Researcher: The HPr domain-containing protein from Paenibacillus poses a chemical problem: a binder must cover exposed hydrophobic side chains while satisfying the polar groups around them.

The target sequence is MQRTTQIGWEISKTANQFKSSCVLKFGTVAVDAKSILSVFVTLADQQQYELYVIGPDAEEAKRAMSDLFARYDLSYVIK

The starting nanobody, numbered sequentially rather than by antibody convention, is QVQLQESGGGLVQAGGSLRLSCAASGRTDGIDVLGWYRQAPGKERELVATISDGGSPIYADSVRGRFTIARDNAKNTVYLQMNSLNPEDTAVYYCNALRVNYARQTAEHYWGQGTQVTVSS

Co-folded model of the target and the binder:
Amino acid sequence: MQRTTQIGWEISKTANQFKSSCVLKFGTVAVDAKSILSVFVTLADQQQYELYVIGPDAEEAKRAMSDLFARYDLSYVIK
Amino acid sequence: QVQLQESGGGLVQAGGSLRLSCAASGRTDGIDVLGWYRQAPGKERELVATISDGGSPIYADSVRGRFTIARDNAKNTVYLQMNSLNPEDTAVYYCNALRVNYARQTAEHYWGQGTQVTVSS
């Protein structure tokens, strides 16, 4: 329903398409972007996010996550 | 739908300890995550610790090893044991509850009004 709810589900769904580890970092908190509950705890506030992607399909995963974050105008840096 | 009441804040000297409590009331069935966020003056609110209904905690690196989160599902209460406090821990601490409905793909955050923690040097 709300934009934040849609973003949270899209982050988890997109991250789960890939074998690579997708870590969403915000301040001093790092969470697994594949976990819907973990994603929602990071989305309680609008802040700049760091996305860490490591794995065999990391370039594809980075591209998909970057496209998603850009669609929702989220502030982020890919690492 | 969910009301959260924090308690246990106060003034403490550096190196000291406090225990925060947050009692949930209202429609408390299905609360997936309980947790604590904090906001210092002039700073953005930040996650401190959360704990799922299955007992899996998440901690900010800034508090790991010093703070312990625990949850009593029978009482719908979450606790934050804060040890080795330093002045940088000074903030208003907010309780948060997260409810997720997977079938409807909805999620709601509920917030308490906050409790002040002040750590003097």

Modeller: All structures and binding outcomes here are computed predictions, not measurements. Initially, the binder's CDR loops cover the target's Trp9, Leu37, Phe40 and Val41, with framework contacts alongside.

Researcher: What do V33I in CDR1 and V100N in CDR3 do?

Modeller: The pair underperforms in silico, so the start remains the incumbent. Both valines touch target Leu37, with Val33 also against target Val41 and Val100 against target Trp9. The variant has no reliable pose; added bulk or polarity could be responsible.

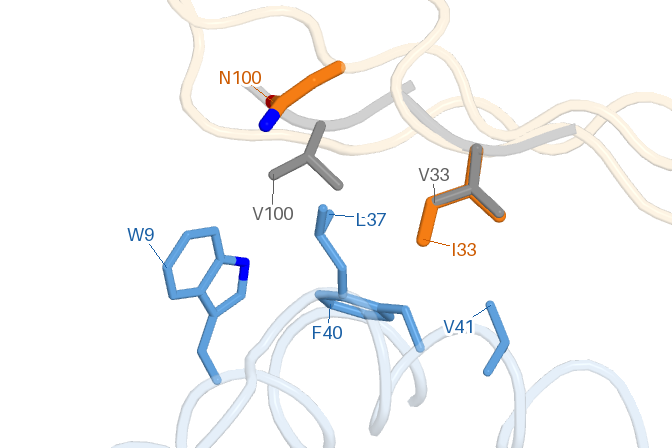
V33I and V100N overlaid on the earlier pose, with old side chains gray, new ones orange, and target Trp9, Leu37, Phe40 and Val41 blue. These views use one predicted model apiece and draw its polar contacts as dashes; the description keeps to bonds found in a majority of the models.

Researcher: And D32L, in CDR1?

Modeller: The modelled interface deteriorates sharply. Binder Asp32 rests against target Leu37, seemingly a good partner for leucine, yet the variant cannot be placed confidently. The contacts do not explain this.

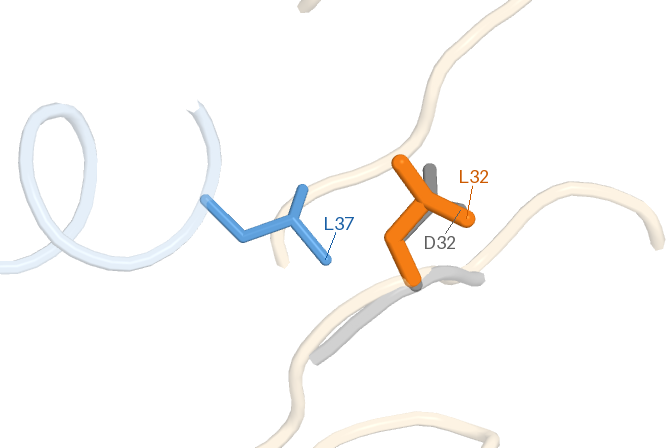
D32L overlaid on the earlier pose beside target Leu37.

Researcher: What about V33L with Y102V?

Modeller: That is far inferior by the score, with no dependable pose. Binder Tyr102 lies against target Trp9 and Ile36, which valine may not reach, while leucine may crowd target Leu37 and Val41.

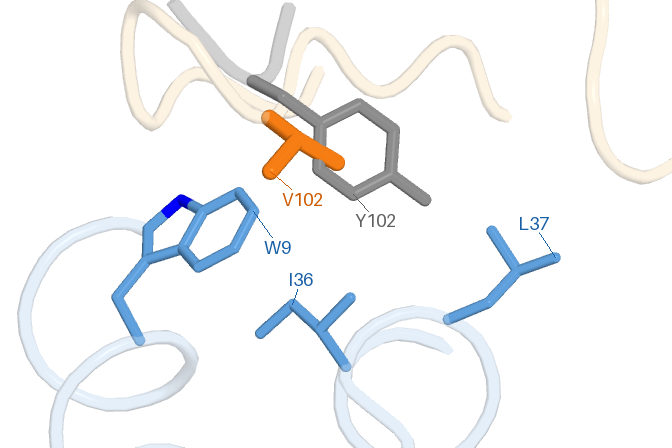
Y102V beside target Trp9, Ile36 and Leu37.

Researcher: How do D32E and T106I fare?

Modeller: They roughly tie with the incumbent, which stays. Binder Glu32 still meets target Leu37, and Ile106, like threonine, only grazes target Thr5 and Trp9. Some contacts disappear elsewhere, including binder Tyr102 against target Ile36.

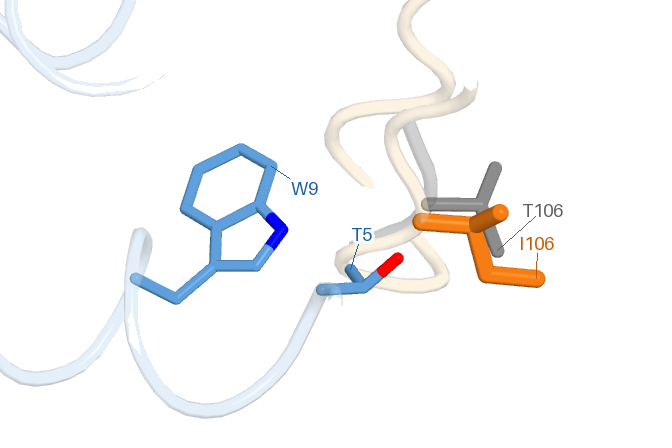
T106I near target Thr5 and Trp9.

Researcher: And L98M with H109Q, in CDR3?

Modeller: This round underperforms in silico. Binder Leu98 touches target Phe40, while His109 hydrogen-bonds to that residue's backbone and touches target Ala44. The more flexible replacements may hold this patch poorly, but their pose is uncertain.

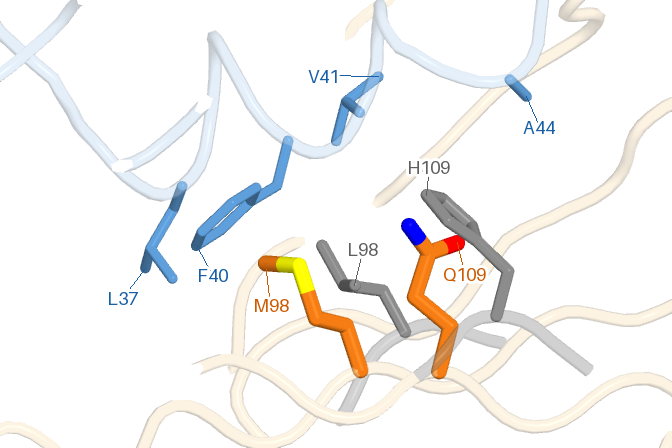
L98M and H109Q near target Leu37, Phe40, Val41 and Ala44.

Researcher: What follows from I58H and Y102I?

Modeller: The modelled interface deteriorates greatly, leaving no trustworthy pose. In CDR2, Ile58 meets target Val31, a nonpolar partner that may suit histidine less. Losing the binder's ring beside target Trp9 could also matter.

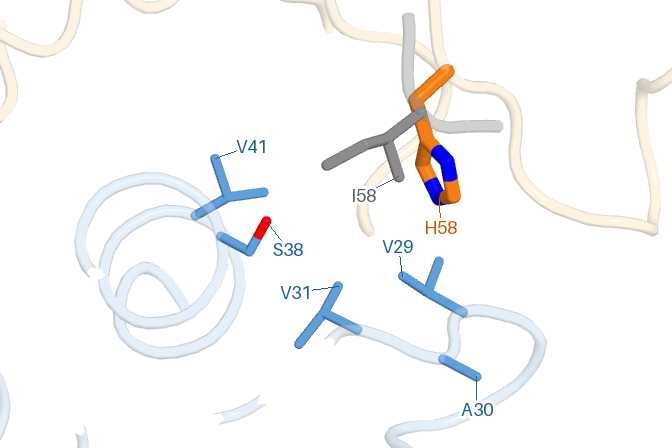
I58H near target Val29, Val31, Ser38 and Val41.

Researcher: What about T106W with H109F?

Modeller: The pair outperforms in silico and becomes the incumbent. Binder Phe109 gives up histidine's hydrogen bond to target Phe40, but nestles against target Arg3, Phe40, Leu43 and Ala44 and bonds backbone to backbone with Arg3. Binder Trp106 only brushes the target. Hydrophobic burial of Phe109 plausibly helps, though neither replacement is isolated.

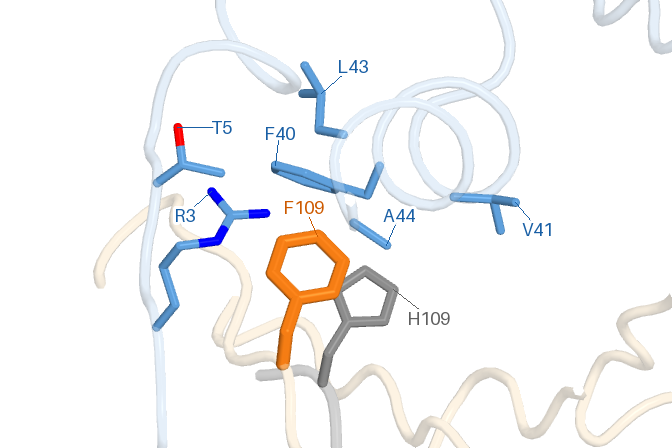
H109F among target Arg3, Phe40, Leu43 and Ala44.

Researcher: And A107M, in the same loop?

Modeller: The modelled interface improves greatly, and Met107 is kept. Alanine touches target Phe40; methionine also reaches target Arg3, Thr5 and Leu43, and its backbone partner shifts from Thr5 to Arg3. The longer nonpolar chain probably fills space between strand and helix, outweighing losses such as binder Tyr37's hydrogen bond to target Val41.

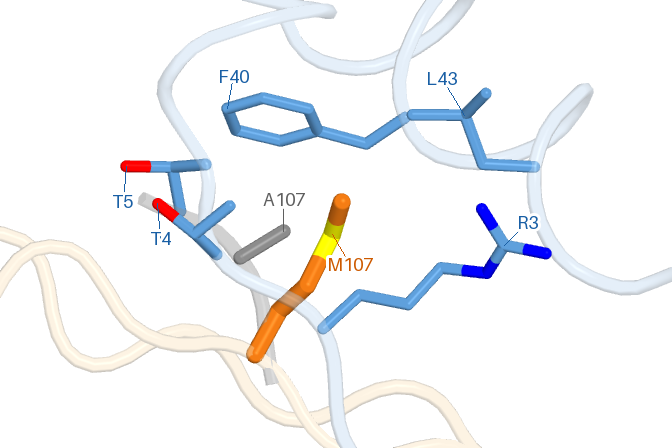
A107M among target Arg3, Thr5, Phe40 and Leu43.

Researcher: How do T50Q and L98V compare?

Modeller: They are far inferior by the score, without a credible pose. Binder Thr50 skims target Val41, where glutamine may not fit, and shortening binder Leu98 may uncover target Phe40.

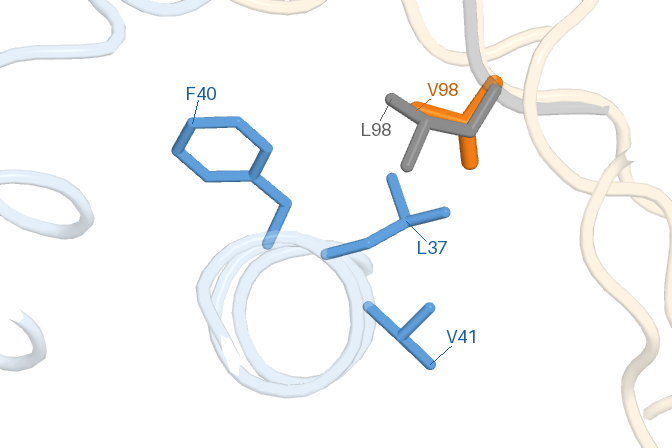
L98V overlaid on the earlier pose near target Leu37, Phe40 and Val41.

Researcher: What do D29S and E108Y do?

Modeller: Together they are superior by the score, and both carry forward. Binder position 29 makes no persistent contact either way. Binder Tyr108 lies against target Gln2, as glutamate does, but without its hydrogen bond.

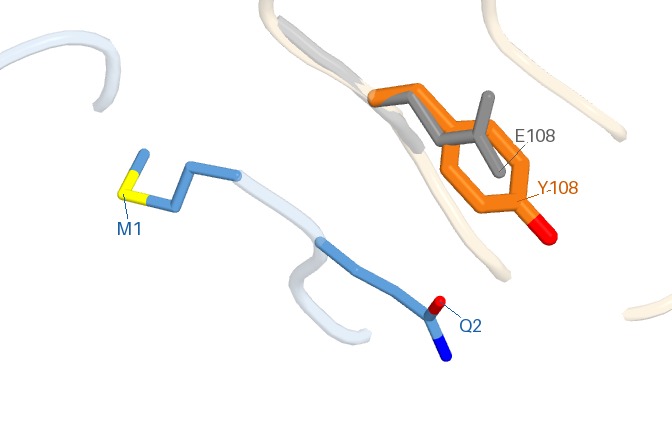
E108Y beside target Met1 and Gln2.

Researcher: And Y108E alone?

Modeller: It underperforms heavily in silico, despite restoring the hydrogen bond to target Gln2. Since binder Ser29 remains, this round isolates tyrosine's value. A broad ring may cover Gln2 better than a carboxylate that is costly to strip of water.

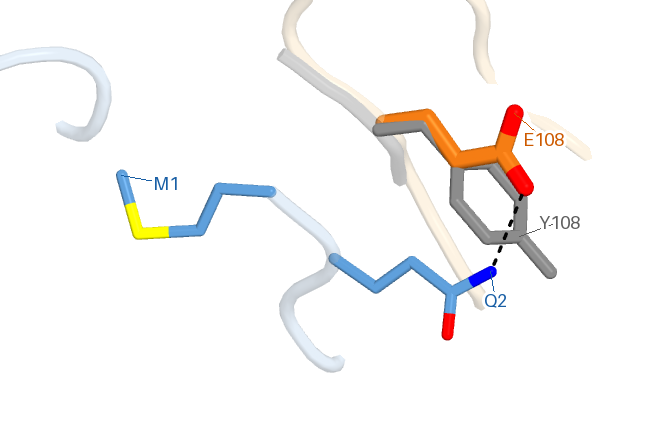
Y108E beside target Met1 and Gln2.

Researcher: What about S52M with M107S?

Modeller: The modelled interface deteriorates severely, and the pose becomes uncertain. Serine probably cannot span target Arg3, Thr5, Phe40 and Leu43 as binder Met107 does. However, enlarging binder Ser52, which grazes target Leu37, may contribute.

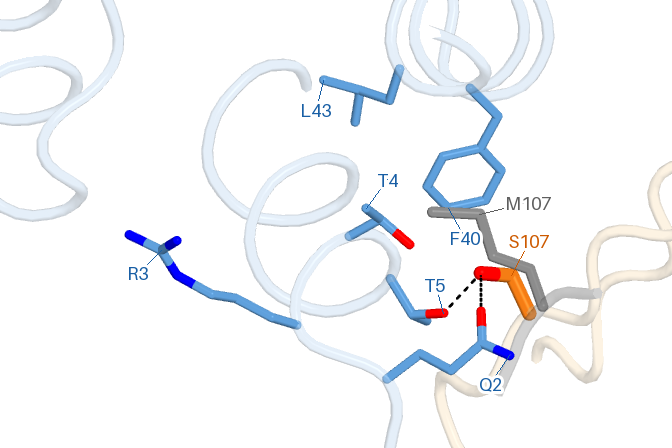
M107S among target Arg3, Thr5, Phe40 and Leu43.

Researcher: How does F109M fare?

Modeller: By the score it is far inferior. In the incumbent, Phe109 contacts target Met1, Arg3, Leu43 and Ala44, its backbone now bonding with Met1. Methionine yields no reliable pose, suggesting that the ring's shape matters beyond hydrophobicity.

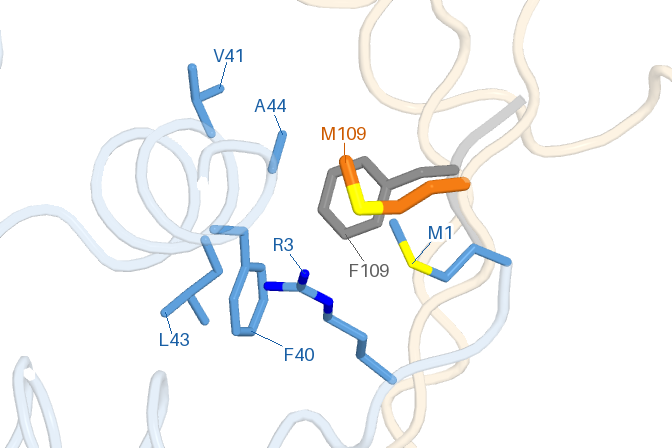
F109M among target Met1, Arg3, Leu43 and Ala44.

Researcher: And Y108W?

Modeller: The modelled interface is essentially level, so tyrosine stays. Either ring rests on target Gln2, suggesting that an aromatic face matters more than tyrosine's hydroxyl.

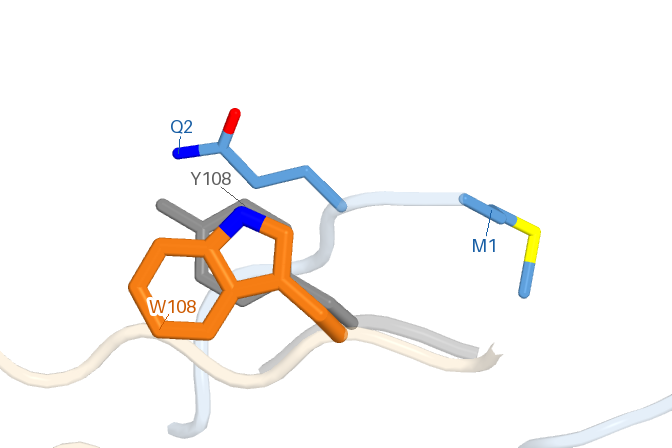
Y108W beside target Met1 and Gln2.

Researcher: What happens with Y108E and F109H?

Modeller: They underperform by a wide margin in silico. Binder Glu108 shifts to target Met1, while His109 regains its bond to target Phe40's backbone but loses target Met1, Arg3 and Leu43. Binder Gln105 also loses its backbone pairing with target Thr5, so CDR3 appears to loosen from the strand.

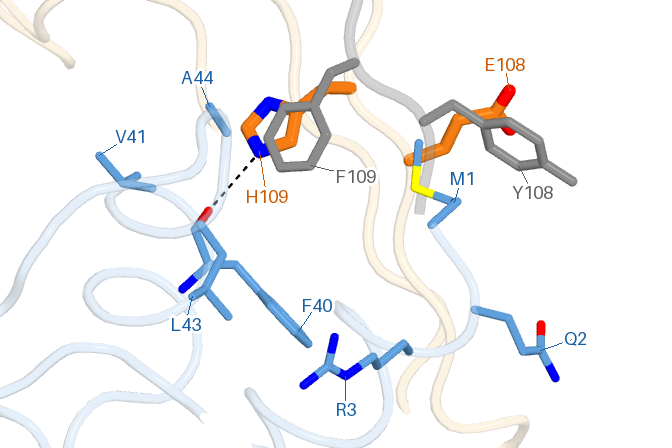
Y108E and F109H near target Met1, Gln2, Arg3, Phe40 and Ala44.

Researcher: What about V100L?

Modeller: The modelled interface deteriorates steeply. Binder Val100 sits against target Phe40, and leucine gives no dependable pose. The space may be tight, or valine's branching may support the loop's shape.

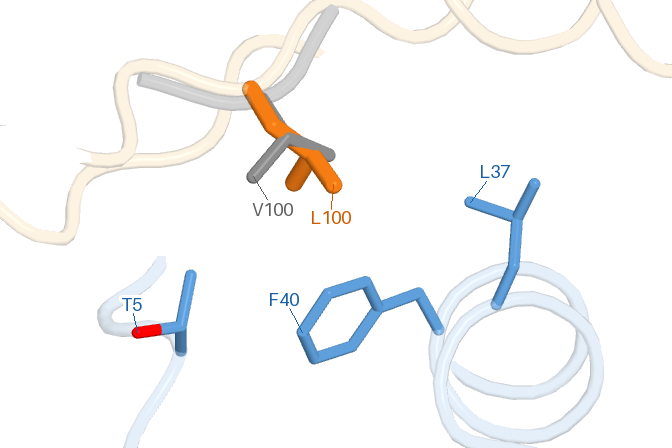
V100L overlaid on the earlier pose near target Thr5, Leu37 and Phe40.

Researcher: And T50D with W106Y?

Modeller: That pair is far inferior by the score and cannot be placed confidently. Binder Trp106 now covers target Gln2, Arg3 and Thr4. Tyrosine offers less surface, while aspartate would bring charge near target Val41; either could be costly.

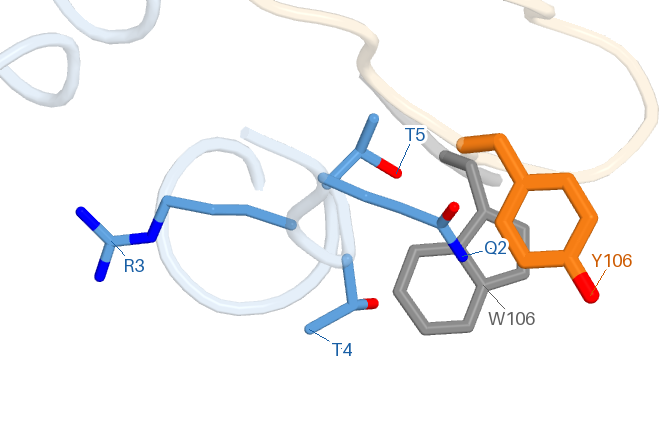
W106Y overlaid on the earlier pose near target Gln2, Arg3, Thr4 and Thr5.

Researcher: Which design is best overall?

Modeller: The one carrying D29S, T106W, A107M, E108Y and H109F. It far outperforms the start in silico, with a confidently predicted interface.

Its sequence is QVQLQESGGGLVQAGGSLRLSCAASGRTSGIDVLGWYRQAPGKERELVATISDGGSPIYADSVRGRFTIARDNAKNTVYLQMNSLNPEDTAVYYCNALRVNYARQWMYFYWGQGTQVTVSS

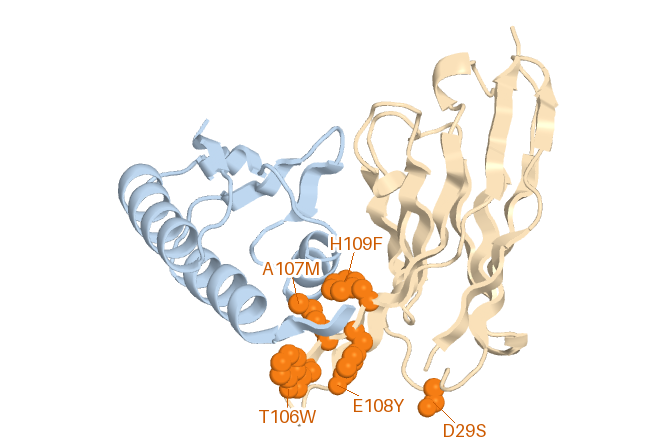
The final complex, with the target pale blue, the binder pale orange and changed side chains as orange spheres.

Researcher: What does this target want from a binder?

Modeller: The predictions favor a CDR3 whose backbone, at 105, 107 and 109, pairs with target Thr5, Arg3 and Met1 while its side chains cover the neighbouring helix. That means a long nonpolar methionine at binder 107, phenylalanine at 109, and tyrosine or tryptophan at 108. Binder Trp106 lies along the strand, though its separate contribution is unknown.

They also favor keeping binder Leu98, Val100 and Tyr102 around target Phe40, and binder Val33 and Ile58 on adjoining hydrophobic surface, although only Val100 is tested alone. The changes to avoid in the binder are glutamate at 108, methionine at 109, leucine at 32 or 100 and, more tentatively, polar replacements at the hydrophobic contacts.